The target, a DUF695 domain-containing protein from an unclassified Massilia (possibly just one domain): MQQVTKHLPVTCLEEAGESWYRGLDSNASEYLLARVNLAAERWAAHPLLDIRLNVATLFNQANPGGKPDEQENSEVEMIGQKIYAYLKDAGPVLHVATFTTGILKEWVFYLGNRQAVPAIHEKIQSEIRSHDVECAGQSDPAWKEFAAILSKCHIRKNVHS

The starting minibinder, 87 residues long: MIYEFISGNKRVIIEKSDKGHIYLWRYDDDDDDEDDEIDFFLEVFKKLDKIPEFTEKETKKAKIALLLAFGSFRLSKEDLKKLIKKI

Backbone model:
């Protein structure tokens, strides 16, 4: 017996809205800032967003245990915006989380066009000479990683309070 | 070149291009047992140092990609700091 599940059309992704939670696990001498798009929850398990892609850039001026260099962090943020723009051009995609330490910045996307990712990664690597950009993918149709991120951020929020 | 790491239902594939680009794909059922998942991650992380065809830079890239596949958020601040030093 087939189950019918209703999902928003991906043409509505531009209107999905954003609601960014910020969880800071440290003071100025500590290192984990999480930004999580809570509005992405309504898209969870969408059949056209069944691929999780994690992307990261290592800071050249790494500051283990501390905050990233502020100017370099801004430059790296622009790299992330470029990555997201290329992913959007290739198909449905949603940026669901960003993690920042003094060592790296990591973006988490859910997307549908898995086949475009290797070419986009190569294009970014050729265009961005200031930083190494690495990525890894997984089929995650249930959005289990996003659920784990939501759970972890709640735990960290409770610890800080 | 394709390198495959398997433990039970957990599987990681690493592709290395002729240009040294590293692309990693994780194929596991999203099983509930976080301890098994972390054990597999650590096992693969250790084995990446033993691939004779990888340059030091390629090993670094593969370790970063592996961390991304399992999520940096799953590690304590201390563990992440230690692992990054080994990259």
């Amino acid at each position: 017996m087939q189950q019918v599940t209703k999902h928003l059309p991906v043409t509505c992704l531009e209107e999905a809205g954003e609601s960014w939670y910020r969880g800071l696990d440290s003071n100025a001498s500590e290192y984990l800032l999480a930004r999580v798009n809570l509005a992405a929850e309504r898209w969870a398990a969408h059949p056209l967003l069944d691929i999780r892609l994690n992307v990261a850039t290592l800071f050249n001026q790494a500051n283990p245990g501390g905050k990233p260099d502020e100017q370099e962090n801004s430059e790296v943020e622009m790299i992330g915006q470029k990555i997201y723009a290329y992913l959007k051009d290739a198909g449905p995609v949603l940026h669901v989380a960003t993690f920042t330490t003094g060592i790296l910045k990591e973006w988490v996307f859910y997307l549908g066009n898995r086949q475009a990712v290797p070419a986009i990664h190569e294009k970014i690597q050729s265009e961005i000479r200031s930083h190494d950009v690495e990525c890894a993918g997984q089929s995650d149709p249930a959005w289990k990683e996003f659920a784990a991120i939501l759970s972890k951020c709640h735990i960290r929020k409770n610890v800080h309070s | 070149m394709i390198y495959e790491f398997i433990s039970g239902n957990k599987r990681v594939i690493i592709e290395k291009s002729d240009k040294g680009h590293i692309y990693l794909w994780r194929y596991d059922d999203d099983d509930d047992d976080e301890d098994d998942e972390i054990d597999f991650f650590l096992e693969v992380f250790k084995k990446l140092d033993k691939i004779p065809e990888f340059t030091e830079k390629e090993t670094k890239k593969a370790k970063i990609a592996l961390l991304l596949a399992f999520g940096s958020f799953r590690l304590s601040k201390e563990d992440l700091k230690k692992l990054i030093k080994k990259i």

The binder's third strand pairs with a target strand at G137 and sets side chains against the target helix bearing R114, V117 and E122. Binder helix 2 lies across the target's sheet, around A56 and E134. The following loop reaches target F99 and K152, and helix 3 meets target P64 and I103.

All structures here are computed, and every verdict on binding comes from a prediction, not a measurement. Each mutant is made from, and compared with, the best design so far: the incumbent.

What happens with A69H, in binder helix 2?

Result: The mutant ranks lower. Histidine keeps alanine's backbone hydrogen bond to target R52 and adds a hydrogen bond to target Q138, so the contacts do not explain the drop.

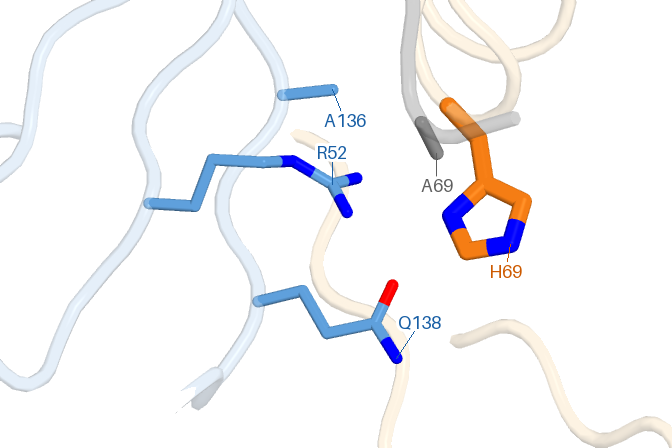
A69H beside target R52, A136 and Q138, with the old side chain gray, the new one orange and target residues blue. In every panel, a dashed line is a polar contact in that particular model; some don't hold up in repeat predictions, and the text doesn't count them.

How does D30E, which lengthens an acidic loop residue, fare?

Result: The predicted effect is neutral. Aspartate rests against target K144 and makes a backbone hydrogen bond to it, whereas glutamate only grazes it. That contact seems dispensable.

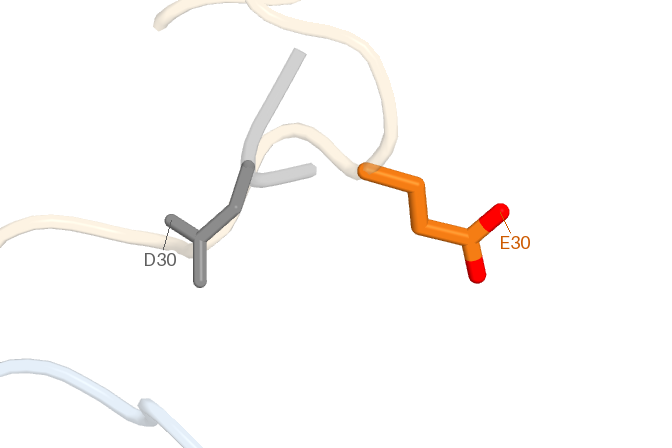
D30E, with the old binder laid onto the new pose and no target residue near enough to draw.

What does H21N do in strand 3?

Result: This mutant is expected to be a stronger binder and becomes the incumbent. Histidine leans on target E122; asparagine hydrogen-bonds to it and also contacts target Q125. A compact amide appears to suit this polar stretch of helix.

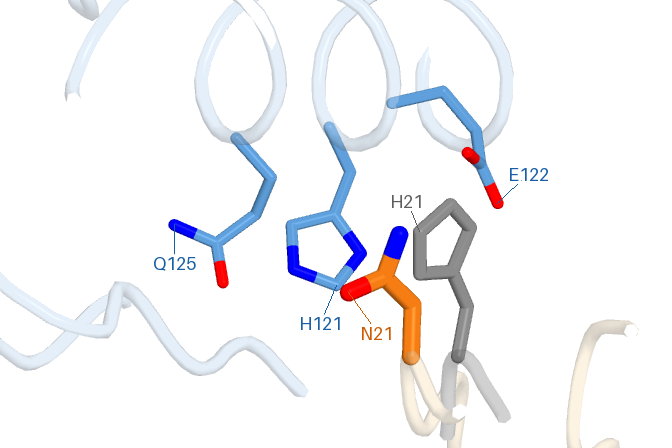
H21N with target H121, E122 and Q125.

Does D32Y, an aromatic for an acid in a binder loop, change anything?

Result: It ranks about level with the incumbent. Neither side chain holds a steady contact with the target. Elsewhere, binder K77 loses its salt bridge to target D25 at no evident cost.

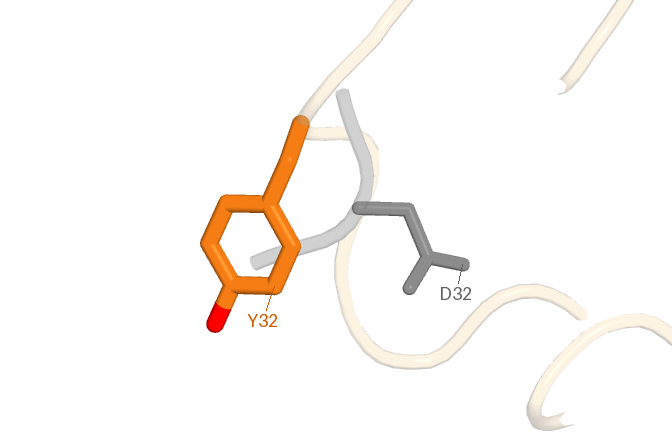
D32Y, with no target residue close enough to show.

What about I64R/F73M, in helix 2 and the loop after it?

Result: The predicted effect is negative. Arginine retains isoleucine's packing against target L58 and E134 and forms salt bridges with target D132 and E134, while binder K61 loses its own bridge to E134. Methionine trades the ring's packing against target E145, A148, I149 and K152 for contact with F99 and a backbone hydrogen bond to K152. Neither swap can be blamed alone.

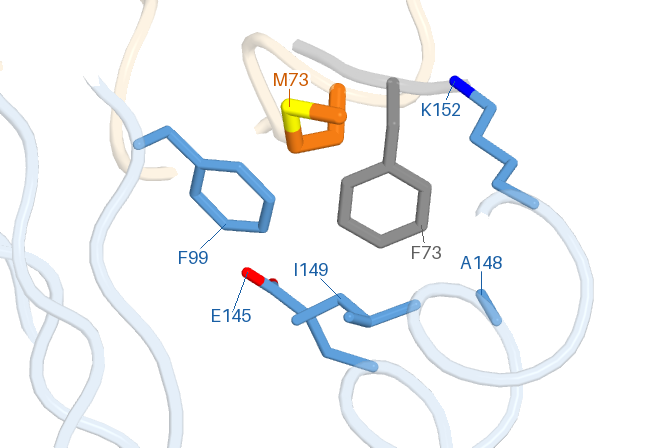
F73M among target F99, E145, A148, I149 and K152.

How does N21K, a positive charge near target E122, compare?

Result: It ranks far lower. Asparagine's hydrogen bond to target E122 and packing against Q125 give way to glancing contacts, and binder K61 loses its bridge to target E134. Lysine may be too long and flexible to settle here, despite the opposite charge nearby.

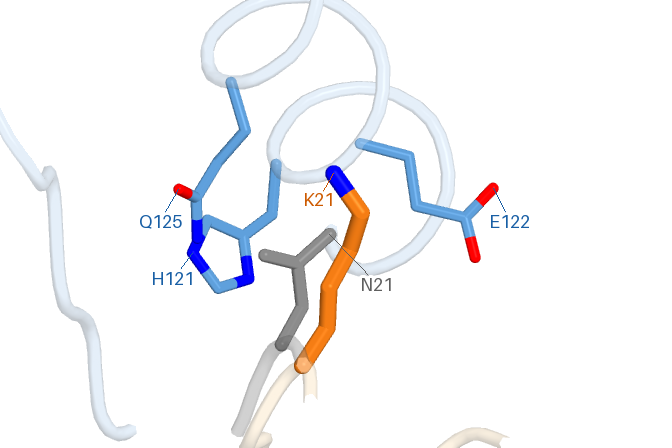
N21K with target H121, E122 and Q125.

What comes of S17N, in strand 2?

Result: Predicted binding is essentially unchanged. Asparagine hydrogen-bonds to target E122, which serine only brushes, but the bridge from binder K61 to target E134 disappears. The two changes may cancel.

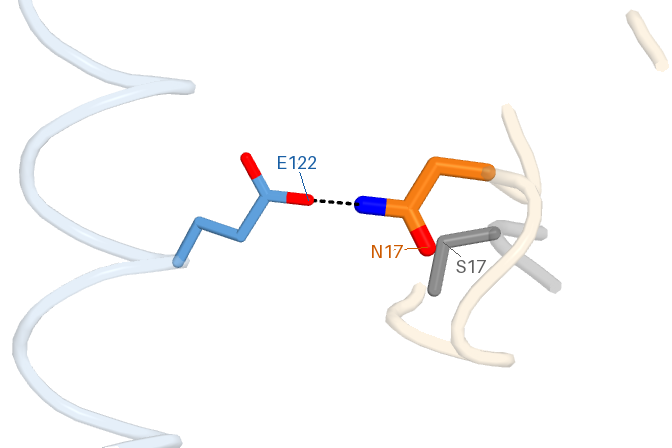
S17N next to target E122.

What if L24A shortens a side chain on strand 3?

Result: The predicted effect is large and positive, making this the incumbent. Leucine's packing against target A136 goes, while the backbone pairing with target G137 stays. Binder L68 gains a backbone hydrogen bond to target R52, although binder F73 leaves target E145 and A148. A small side chain plausibly lets the binder sit more comfortably against the sheet.

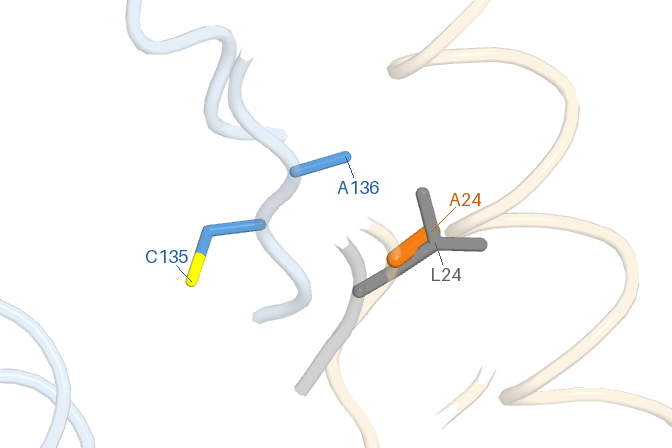
L24A beside target C135 and A136.

And A65L, which enlarges a side chain on helix 2?

Result: A much weaker binder is expected. Alanine scarcely reaches target C135 and A136, whereas leucine presses on E134 and C135. Binder L68 loses contact with target V55 and C135, and binder K61 its bridge to target E134. The bulk probably displaces these neighbours, outweighing a new bridge from binder D31 to target K144.

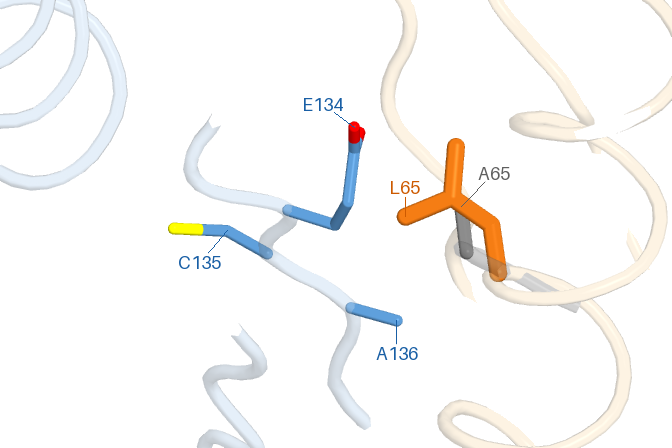
A65L with target E134, C135 and A136.

How does the loop after helix 2 respond to G71L?

Result: The mutant ranks lower. Glycine skims target N54 and E145; leucine finds no lasting contact, and binder L68 loses its backbone hydrogen bond to target R52. The loop may need glycine's conformational freedom.

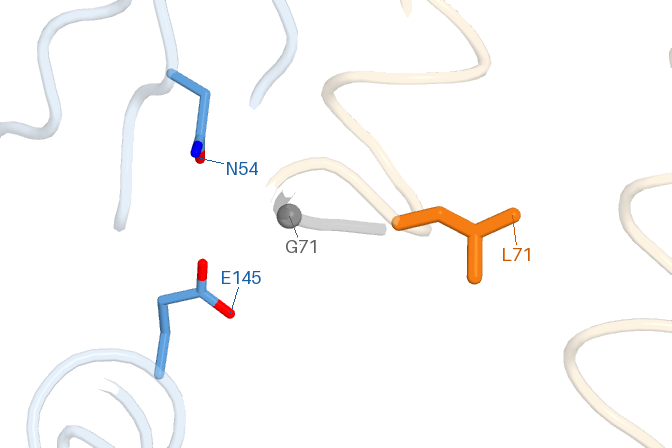
G71L with target N54 and E145.

Does removing a hydroxyl from strand 3, with Y23F, matter?

Result: The ranking holds about steady. Tyrosine contacts target C135, and phenylalanine adds target L53, V117, A136 and G137, while binder K61 loses a bridge to target D132. Broader contact need not improve the prediction.

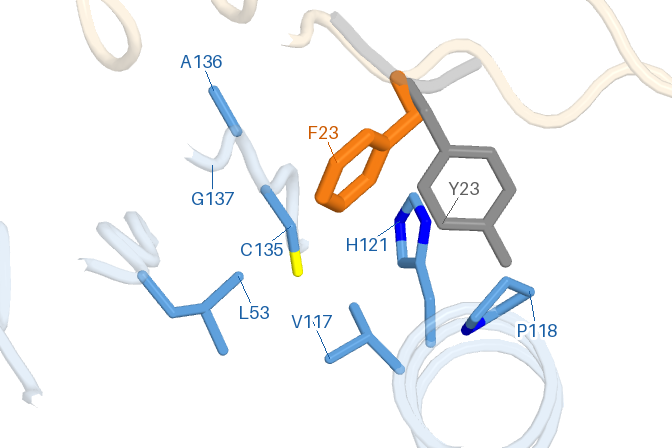
Y23F among target residues including L53, V117, C135, A136 and G137.

What follows from I22H/W25L, both on strand 3?

Result: The predicted effect is strongly negative. Binder position 22 hardly engages the target with either side chain. Tryptophan lies against target I51, R114, G137 and Q138, while leucine merely grazes R114 and G137. Losing the broad ring is the likelier cause, though the swaps are not tested separately.

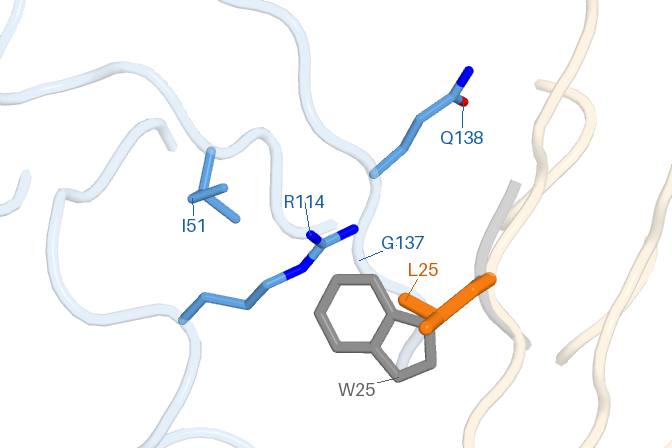
W25L with target I51, R114, G137 and Q138.

Where does Y23I/K77Q, in strand 3 and helix 3, land?

Result: It ranks higher and takes over as the incumbent. Isoleucine keeps tyrosine's contact with target C135 and adds V117, P118 and H121, a largely nonpolar patch that should suit it. Glutamine gives up lysine's packing and salt bridge with target D25 but stays against target E30. Binder W25 also gains target V117. Either swap, or both, may be responsible.

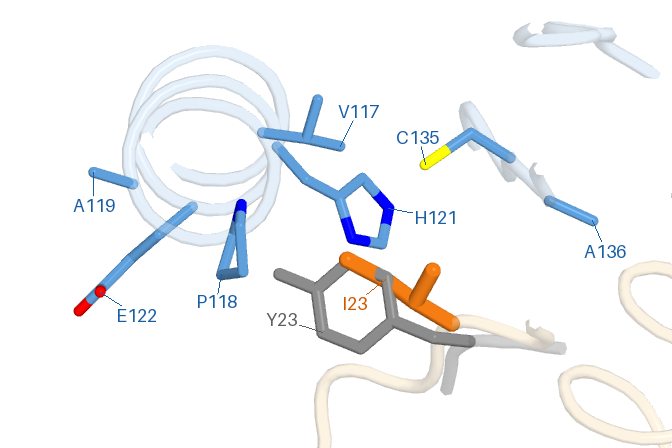
Y23I among target residues including V117, P118, H121 and C135.

What does F73P do to the loop before helix 3?

Result: This mutant is expected to be a weaker binder. Proline keeps target F99 and gains E106, but lacks phenylalanine's packing against I149 and K152. Binder K61, L68 and I84 also shed contacts, despite gains along strand 3. Proline may be too short or rigid here.

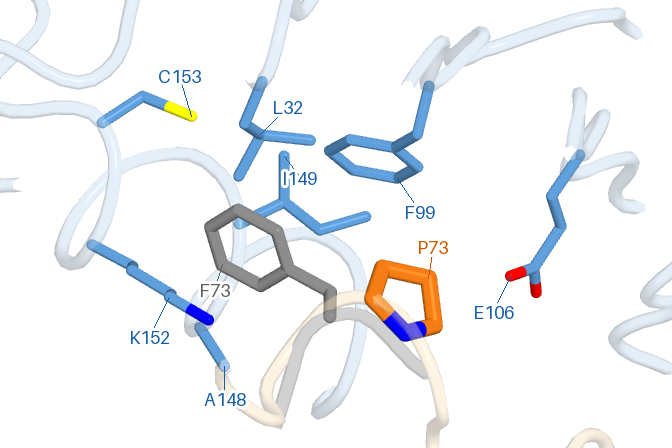
F73P with target residues including F99, E106, I149 and K152.

How about F54L/R74D, two loop swaps, one reversing a charge?

Result: The predicted effect is positive, and both swaps join the incumbent. Binder position 54 has no stable target contact before or after. Arginine's salt bridge with target E145 is replaced by aspartate's with target K152, although the acid sits near the like-charged E145. Binder F73 gains target L32, and binder Q77 hydrogen-bonds to the backbone of target Y31. The new pairing may help, but an indirect contribution from F54L cannot be excluded.

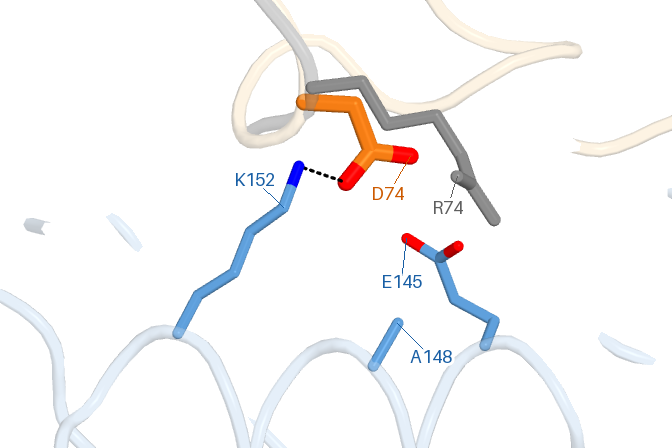
R74D beside target E145, A148 and K152.

What happens when Q77N shortens an amide on helix 3?

Result: It ranks far lower. Glutamine rests on target E30 and hydrogen-bonds to the backbone of target E30 and Y31, whereas asparagine makes no persistent contact. One methylene less apparently puts that loop out of reach. Binder W25 also loses target I51.

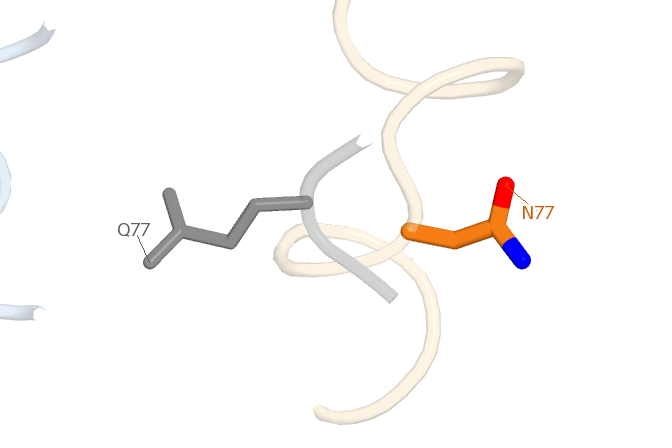
Q77N, with the old binder overlaid on the new pose and no target residue close enough to draw.

The best design carries H21N/Y23I/L24A/F54L/R74D/K77Q. It ranks far higher than the start, and its interface is predicted with confidence.

Its sequence: MIYEFISGNKRVIIEKSDKGNIIAWRYDDDDDDEDDEIDFFLEVFKKLDKIPELTEKETKKAKIALLLAFGSFDLSQEDLKKLIKKI

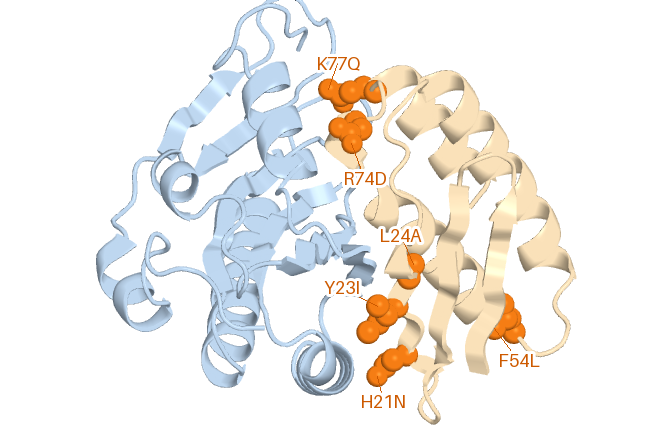
The whole final complex, with the target pale blue, the binder pale orange and side chains that differ from the start as orange spheres.

Against this target, the predictions favor a binder strand whose backbone pairs with target C135 and G137. Along it, they prefer a compact amide at 21 and a small side chain at 24. Paired swaps lend less certain support to isoleucine at 23, facing target V117 and P118, and tryptophan at 25, against target I51 and R114. On helix 2, hydrophobic I64 and L68 cover the target's sheet, with a small residue at 65 between them.

Further along the binder, the predictions favor glycine at 71, phenylalanine at 73, possibly an acid at 74 facing target K152, and glutamine at 77, long enough to reach the backbone of target E30 and Y31. They disfavor lysine at 21, leucine at 24, 65 or 71, histidine at 69, proline at 73 and a shorter amide at 77.